Engineer: The target is a plasmid stabilization protein from the Bacteroidota/Chlorobiota group: MKIQLTKTFIDRLNKLVDFIAEDKPTTARKFKVDILNRINKLNKMYYRNRKSIHFNDDNIRELIFKGFKIIYKVYLKEKKIVIFAILKYEENVS

The starting antibody Fv, numbered sequentially along each chain, is: VH: QVQLQQSGAEVMKPGASVKISCKGTGYDFLYSAMEWVKQRPGHGLERIGEIEPFIGGTNYNEKFRGKATFTADKSSKTAYMQLSSLTSEDSAVYYCARVNYPEMSRDYWGQGTSVTVSS VL: DVLMTQTPLSLPVSLGDQASISCRSSQSLYHEWLGNQLEWYLQKPGQSPKLLIYKVSNRASGVPDRFSGSGSGTDFTLKISRVEAEDLGVYYCFQSTHKPYTFGGGTKLEIK

Predicted structure:
Amino acid sequence: MKIQLTKTFIDRLNKLVDFIAEDKPTTARKFKVDILNRINKLNKMYYRNRKSIHFNDDNIRELIFKGFKIIYKVYLKEKKIVIFAILKYEENVS
Amino acid sequence: QVQLQQSGAEVMKPGASVKISCKGTGYDFLYSAMEWVKQRPGHGLERIGEIEPFIGGTNYNEKFRGKATFTADKSSKTAYMQLSSLTSEDSAVYYCARVNYPEMSRDYWGQGTSVTVSS
Amino acid sequence: DVLMTQTPLSLPVSLGDQASISCRSSQSLYHEWLGNQLEWYLQKPGQSPKLLIYKVSNRASGVPDRFSGSGSGTDFTLKISRVEAEDLGVYYCFQSTHKPYTFGGGTKLEIK
Repeated sequence: MKIQLTKTFIDRLNKLVDFIAEDKPTTARKFKVDILNRINKLNKMYYRNRKSIHFNDDNIRELIFKGFKIIYKVYLKEKKIVIFAILKYEENVS
Repeated sequence: QVQLQQSGAEVMKPGASVKISCKGTGYDFLYSAMEWVKQRPGHGLERIGEIEPFIGGTNYNEKFRGKATFTADKSSKTAYMQLSSLTSEDSAVYYCARVNYPEMSRDYWGQGTSVTVSS
Repeated sequence: DVLMTQTPLSLPVSLGDQASISCRSSQSLYHEWLGNQLEWYLQKPGQSPKLLIYKVSNRASGVPDRFSGSGSGTDFTLKISRVEAEDLGVYYCFQSTHKPYTFGGGTKLEIK
């Protein structure tokens, strides 16, 4: 599976990194690397993450990592994954 | 089929505000961004900025910060642009365009909304 | 801001001619993750712009293969191998590598 990032995702990730870097520049660099490394693991087991409640599409999945929700769409025929959103995720105990 | 339907032409007085709508059908409104483009006669095309309806994130060309404000209504699949403090320089045709996520291109455009500012 | 300079400003042609339109950017349009983010649009009189080419050389859906795009870095070209009447209008290049994203000034393709 090929992993493609959208400009929207890249812009948001960079804004998050910049925000962290204001106080903790080393932490910010590690955060960016960790997020991208976790995304690269999506080339396998990409259906293990939960379906998104925001879309009526079984191919849109949510990866929860380090307090963030990373949302992607699987294009099985084209053998690609498009990463298109990242937003703060607050874990709720149900 | 993808369609972007814009609101009708507006004739406005200087100093007023106007709100232009763009309804997107035939695609997943939340799996895209909506871009706004200005065209004055003799000035070509000028990108104003975009909104991503899912998160509500916006980005503006700094030239239009404070002039244009983007919003979106997920349930009606409609994006809006409000122009404030209108002057004759705001007289133009305004387009919305869908930004397709896989290709990051403006593959469908609305029909345009003419705004005329006159006293 | 990235300046997008199109040449020529006006391109008179006869039907069936080959046409070539140049677009030059003041900065490289190469993005390390996304490649060159350069697009071409056609706006016919009284119509909205239509996407012709994205990422330098990929034709949008429904665009005839007589349209081709090429280039890299700062120099890009749109070619039309055999101009037809439906090809007349104003052509714009557009960059989306550097914010703010900017259009070229346009090239009017018209009949001699």

Analyst: All structures and binding effects here are computed, not measured.

Engineer: Consider VH Tyr31Asp. This CDR-H1 tyrosine lies against target Lys73, Tyr75 and Phe84 and hydrogen-bonds to Tyr75. Does the replacement raise, lower or preserve binding?

Analyst: It lowers predicted binding sharply, and no reliable pose emerges. A short, charged aspartate probably cannot cover that largely aromatic patch.

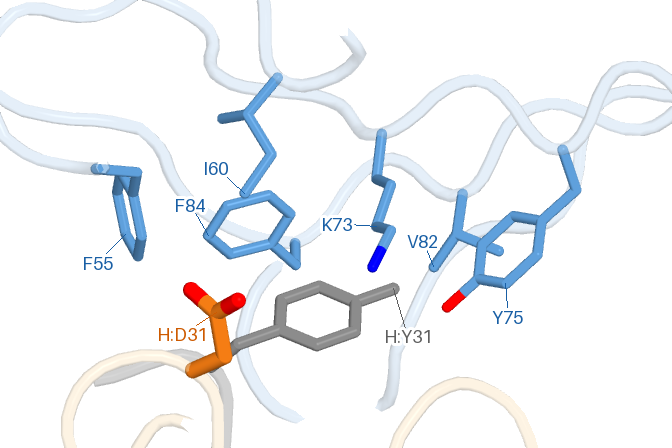
VH Tyr31Asp laid onto the earlier pose near target Lys73, Tyr75 and Phe84, with the old side chain gray, the new one orange and target residues blue. Here and below, any dashes link polar atoms that lie close in one sampled model; the text follows the consensus of the predictions, so the two can differ.

Engineer: In CDR-H3, VH Met104 touches target Thr6 and Lys7. With Met104Asp, does the binder hold on any differently?

Analyst: Yes, it is predicted to hold on better, making this the best design so far. Aspartate forms a salt bridge with target Lys7 and hydrogen-bonds to its backbone. These polar bonds likely outweigh the loss of VH Glu52's salt bridge to target Arg12.

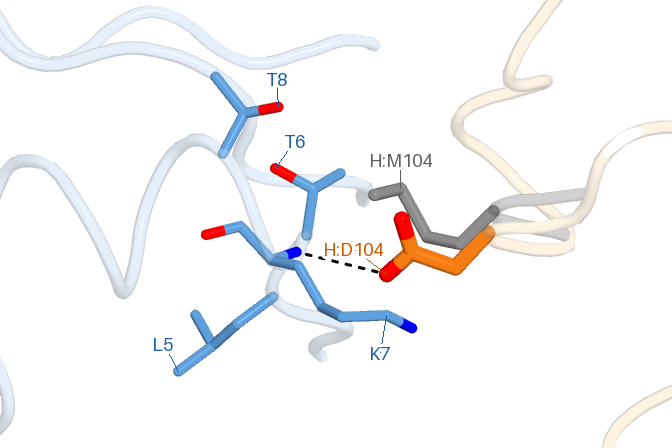
VH Met104Asp with target Thr6, Lys7 and Thr8.

Engineer: Carrying Asp104 forward, what is the expected effect of VH Asp28Asn? This CDR-H1 residue only grazes target Phe55.

Analyst: It is expected to diminish binding greatly. Asparagine grazes the same residue, and the small contact shifts elsewhere don't explain the drop.

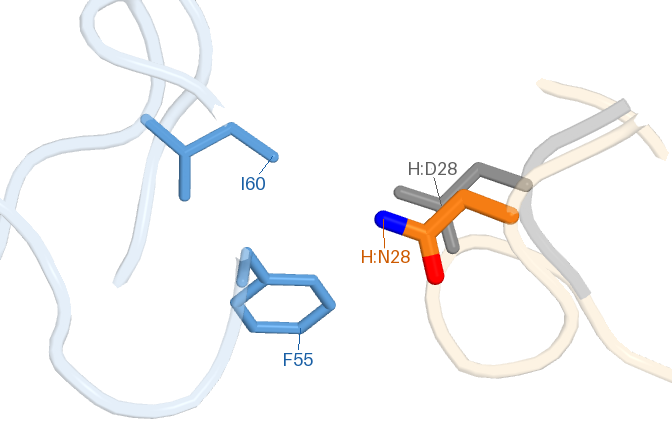
VH Asp28Asn with target Phe55 and Ile60.

Engineer: Would you keep or drop VH Tyr101Ile with VL Leu34Val? The CDR-H3 tyrosine contacts target Thr6, Thr8 and Phe84, with a backbone hydrogen bond to Gln4. The CDR-L1 leucine meets target Lys7 and Ile10.

Analyst: Drop it; predicted binding suffers badly, with no dependable pose. Both side chains shrink, but this design cannot tell us which matters.

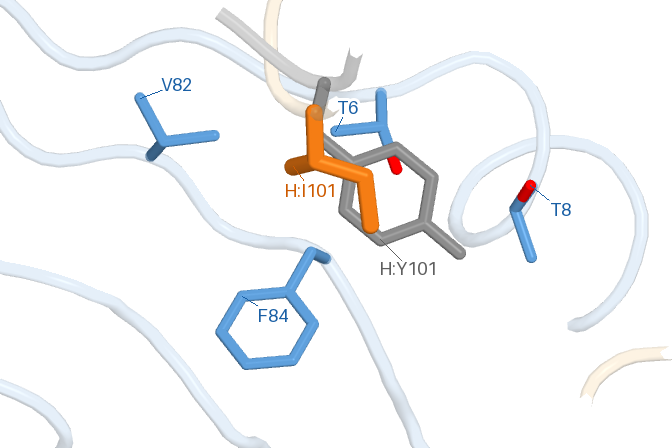
VH Tyr101Ile with target Thr6, Thr8, Val82 and Phe84.

Engineer: Is VH Tyr101Ile alone neutral, given those same tyrosine contacts?

Analyst: No, it is predicted to be very detrimental. Isoleucine retains only the contact with target Phe84, and VH Asp104 loses its salt bridge. A broad ring probably spans this surface better than a branched side chain.

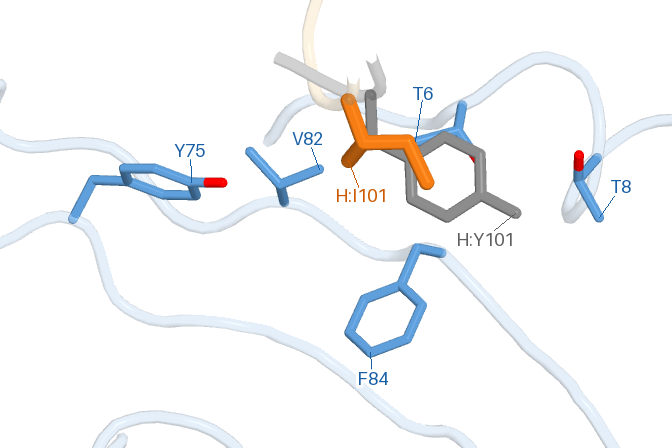
VH Tyr101Ile with target Thr6, Thr8, Tyr75 and Phe84.

Engineer: Consider VH Ile55Trp in CDR-H2, where isoleucine just brushes target Ile86, Leu87 and Val93. Does binding rise, fall or hold?

Analyst: It falls in the prediction. Tryptophan rests against target Arg12 and Leu87, and VH Phe54 also reaches Leu87. Added contact doesn't account for a decline, though the bulky ring may fit awkwardly.

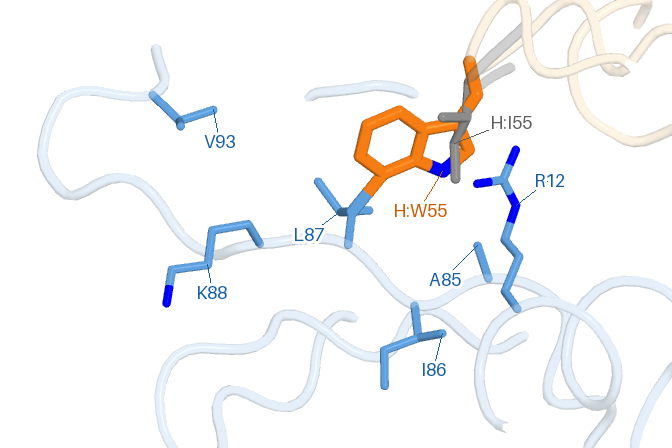
VH Ile55Trp with target Arg12, Ile86, Leu87 and Val93.

Engineer: VL Leu34 touches target Lys7 and Ile10, and VL Lys99 in CDR-L3 forms a salt bridge with target Asp11. Do Leu34Val and Lys99Asn together change the binder's hold?

Analyst: Yes, the modelled hold improves, and this becomes the best design so far. Valine only skims target Leu5 and Ile10, while asparagine hydrogen-bonds to Asp11. VH Pro102 and VL Ser96 gain backbone hydrogen bonds to target Lys80 and Lys7 respectively, though VH Asp104 loses its salt bridge. The loops may settle better, but neither replacement can be credited alone.

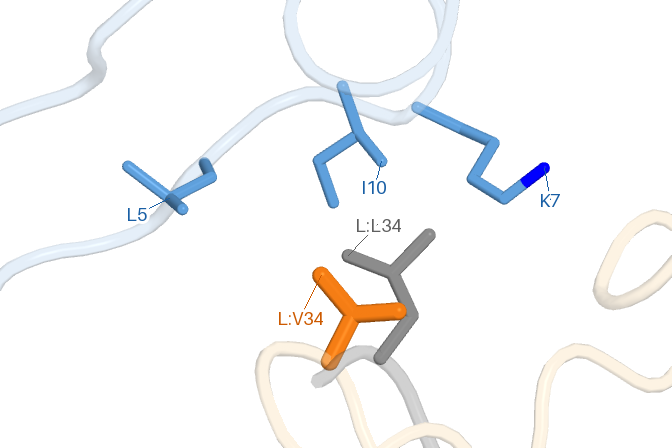
VL Leu34Val with target Leu5, Lys7 and Ile10.

Engineer: Building on those two and Asp104, what should VH Pro102Asp do? This CDR-H3 proline touches target Tyr75 and makes backbone hydrogen bonds to Gln4 and Lys80.

Analyst: It is expected to have little effect, so proline stays. Aspartate keeps the backbone bond to target Gln4, loses the one to Lys80 and hydrogen-bonds to Tyr75. The gains and losses probably balance.

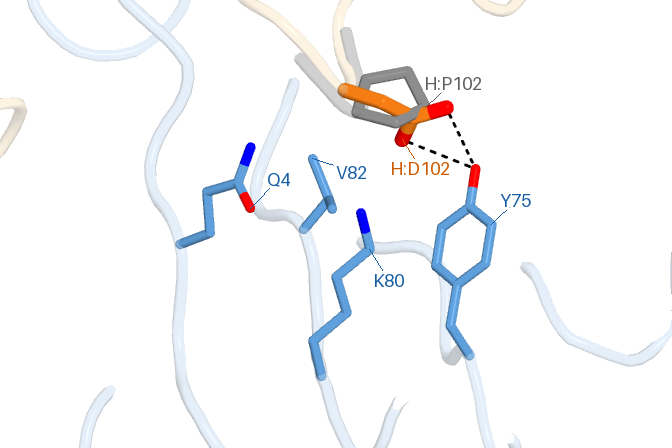
VH Pro102Asp with target Gln4, Tyr75 and Lys80.

Engineer: Keep or drop VH Ile55Leu with VH Tyr101Phe? Isoleucine now sits against target Arg12 and Leu87, and tyrosine against Thr6 and Phe84, its backbone bonded to Gln4.

Analyst: Drop it; computed binding is far worse, without a trustworthy pose. Both replacements look conservative, yet the altered branching, the missing hydroxyl or both may spoil the fit.

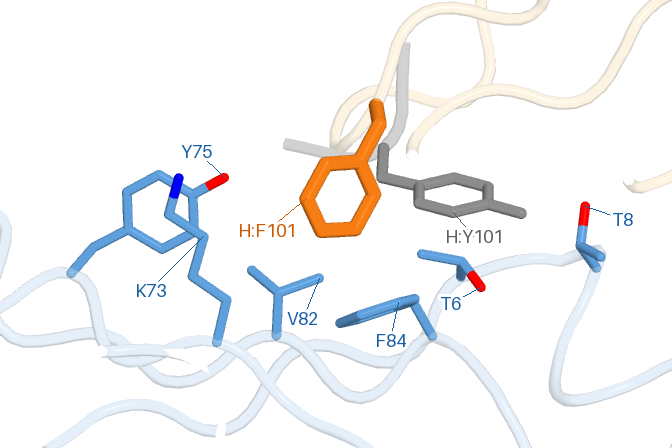
VH Tyr101Phe with target Thr6, Tyr75 and Phe84.

Engineer: Is VH Tyr31Asp with VH Phe54Met neutral? Tyr31 still covers target Lys73, Tyr75 and Phe84, while Phe54 in CDR-H2 nestles among target His54, Phe55, Ile71 and Ala85.

Analyst: No, it is predicted to be severely detrimental, and the placement is uncertain. Tyr31Asp was already damaging alone, so this says little about methionine.

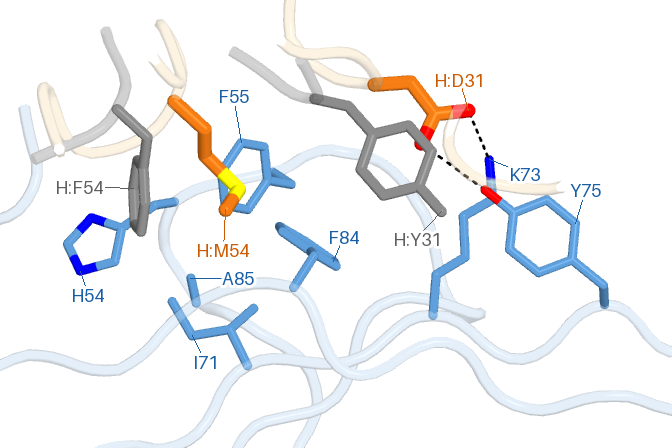
VH Phe54Met and Tyr31Asp with target His54, Phe55, Ile71, Tyr75 and Phe84.

Engineer: Consider VL His31Asp, at a CDR-L1 histidine that leans on target Ile10. Does it raise, lower or preserve binding?

Analyst: It lowers predicted binding steeply, leaving no convincing pose. A carboxylate is probably a poor neighbor for that hydrophobic side chain, and nearby target Asp11 might repel it.

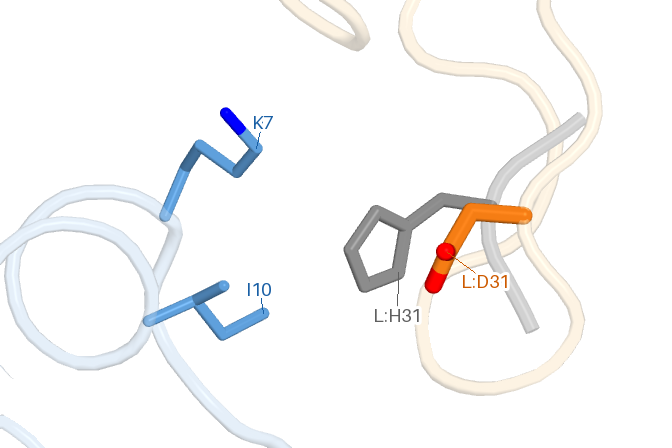
VL His31Asp laid onto the earlier pose near target Lys7 and Ile10.

Engineer: VH Leu30 in CDR-H1 contacts target Phe55, and VL Gln37 in CDR-L1 hardly reaches target Lys7. With Leu30Gln and Gln37Ser, is the hold any different?

Analyst: Yes, the binder is predicted to lose much of its hold, with no reliable pose. Polar glutamine may suit target Phe55 poorly, but the serine could contribute too.

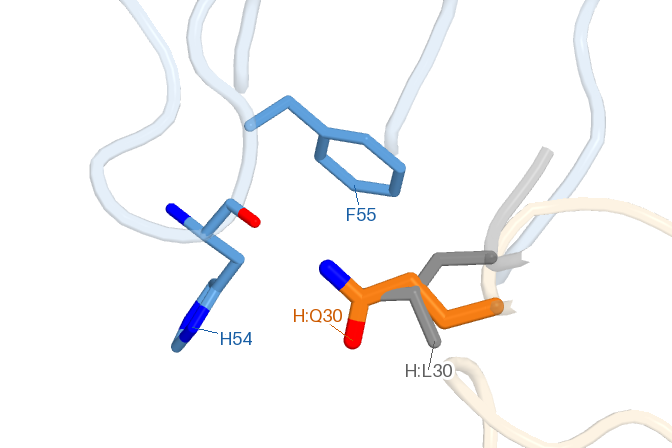
VH Leu30Gln laid onto the earlier pose near target His54 and Phe55.

Engineer: What do you expect from VL Thr97Val with VL Tyr101Leu, both in CDR-L3? Threonine has a backbone hydrogen bond to target Lys7; tyrosine lies along Lys7 and hydrogen-bonds to Asp11.

Analyst: They are expected to diminish binding greatly, and the pose is unresolved. Removing two hydroxyls beside charged target residues plausibly hurts, though their shares can't be separated.

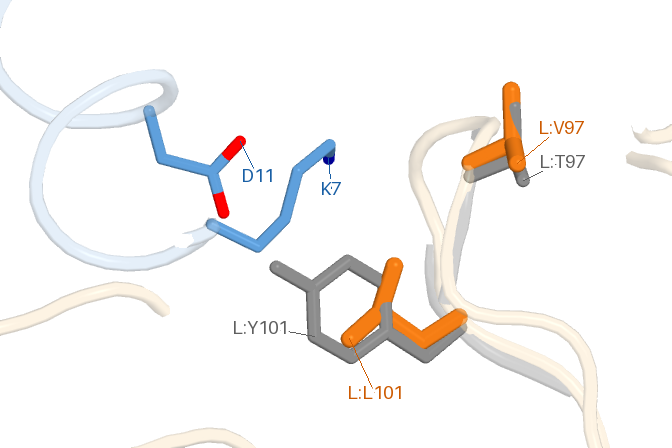
VL Tyr101Leu and Thr97Val laid onto the earlier pose near target Lys7 and Asp11.

Engineer: Would you keep VH Tyr31Met with VH Tyr101Phe? Both tyrosines touch target Phe84, with Tyr31 also on Lys73 and Tyr75, and Tyr101 on Thr6 and Gln4.

Analyst: Drop it; predicted binding suffers heavily. Methionine lies against target Phe55, Ile60 and Phe84, while phenylalanine meets Thr6, Lys73, Tyr75, Val82 and Phe84. Hydrogen bonds to target Tyr75, Gln4 and Lys80 disappear, and VH Glu50 approaches the like-charged target Asp11. The extra packing apparently cannot compensate.

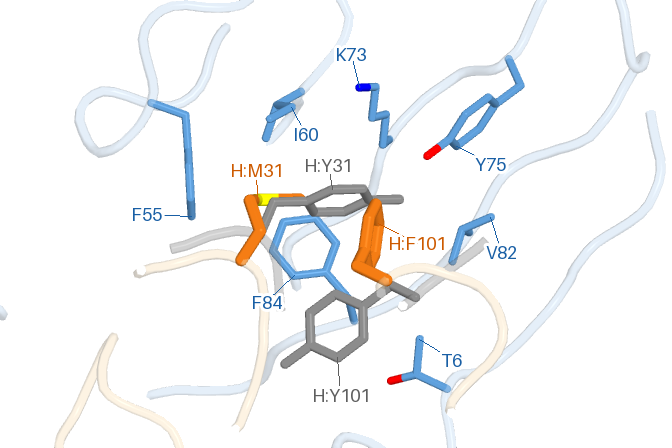
VH Tyr101Phe and Tyr31Met with target Thr6, Phe55, Tyr75 and Phe84.

Engineer: Is VH Asp28Phe with VL Tyr101Trp neutral? The aspartate grazes target Phe55, and the tyrosine engages target Lys7 and Asp11.

Analyst: No, it is strongly detrimental in the prediction, with no credible pose. Tryptophan lacks the hydroxyl that can bond to target Asp11, and replacing VH Asp28 hurt before, so either could be responsible.

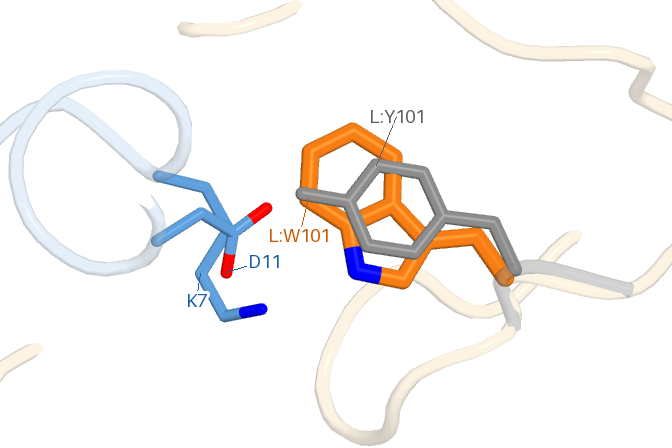
VL Tyr101Trp laid onto the earlier pose near target Lys7 and Asp11.

Engineer: Consider VH Pro102Thr, again at the proline contacting target Gln4, Tyr75 and Lys80. Does binding rise, fall or hold?

Analyst: Predicted binding roughly holds, so proline remains. Threonine keeps the backbone bond to target Gln4 and the contact with Tyr75, though not the Lys80 bond. As with aspartate, the backbone seems to matter more than the side chain.

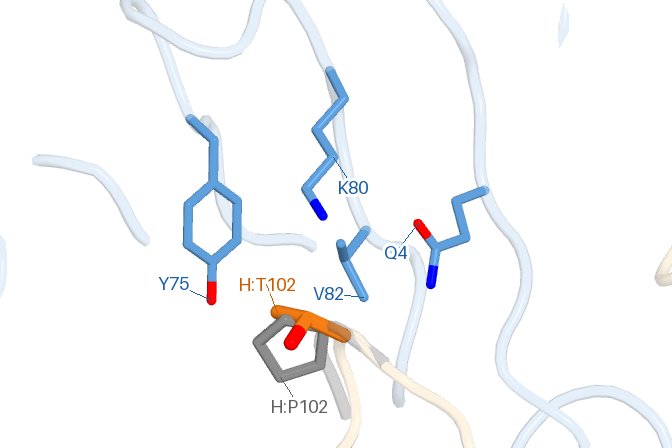
VH Pro102Thr with target Gln4, Tyr75 and Lys80.

Engineer: VH Leu30 rests on target Phe55, and VH Tyr31 on Lys73, Tyr75 and Phe84. Do Leu30Phe and Tyr31Arg together alter the hold?

Analyst: Yes, the modelled hold is far weaker, and no dependable pose appears. Arginine may be repelled by target Lys73, or phenylalanine may crowd Phe55; neither is isolated.

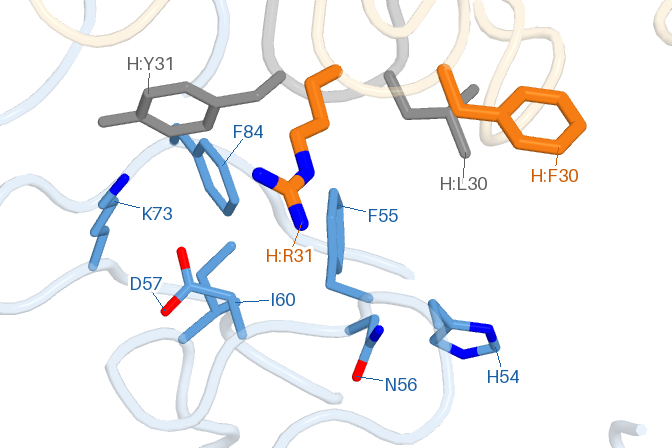
VH Tyr31Arg and Leu30Phe with target Phe55, Lys73 and Phe84.

Engineer: Which design is best overall?

Analyst: The one combining VH Met104Asp, VL Leu34Val and VL Lys99Asn. It is predicted to bind far better than the start, with a confidently modelled interface: VH: QVQLQQSGAEVMKPGASVKISCKGTGYDFLYSAMEWVKQRPGHGLERIGEIEPFIGGTNYNEKFRGKATFTADKSSKTAYMQLSSLTSEDSAVYYCARVNYPEDSRDYWGQGTSVTVSS VL: DVLMTQTPLSLPVSLGDQASISCRSSQSLYHEWVGNQLEWYLQKPGQSPKLLIYKVSNRASGVPDRFSGSGSGTDFTLKISRVEAEDLGVYYCFQSTHNPYTFGGGTKLEIK

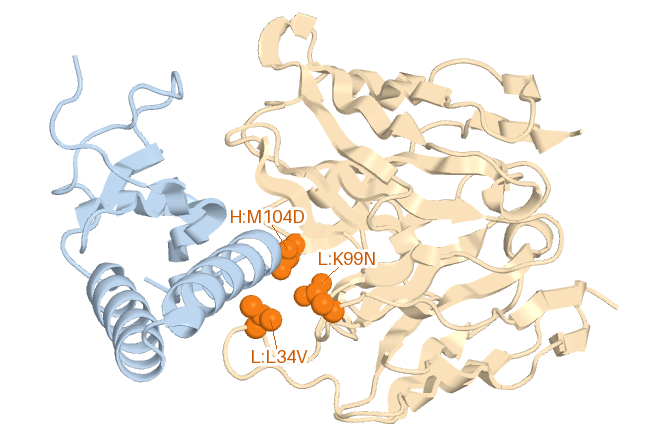
The whole final complex, with the target pale blue, the binder pale orange and side chains that differ from the start as orange spheres.

Engineer: What does this target want from a binder?

Analyst: On its strands, the predictions favor aromatic rings: VH Tyr31 against target Lys73, Tyr75 and Phe84, and VH Tyr101 against Thr6 and Phe84. Hydrophobic VH Leu30, Phe54 and Ile55 cover the patch from target Phe55 to Leu87, although only Ile55 was replaced alone.

Around target Lys7 and Asp11, they favor hydrogen-bonding partners: VH Asp104 and VL Ser96, Thr97, Asn99 and Tyr101. Beside these, VL His31 meets target Ile10, and VL Trp33, never varied, meets Leu5 and Leu36. VH position 102 accepts proline, aspartate or threonine, each keeping the backbone bond to target Gln4.

The predictions argue against aspartate at position 31 of either chain, isoleucine at VH 101, tryptophan at VH 55, and replacing VH Asp28 despite its slight contact. More packing does not by itself improve predicted binding.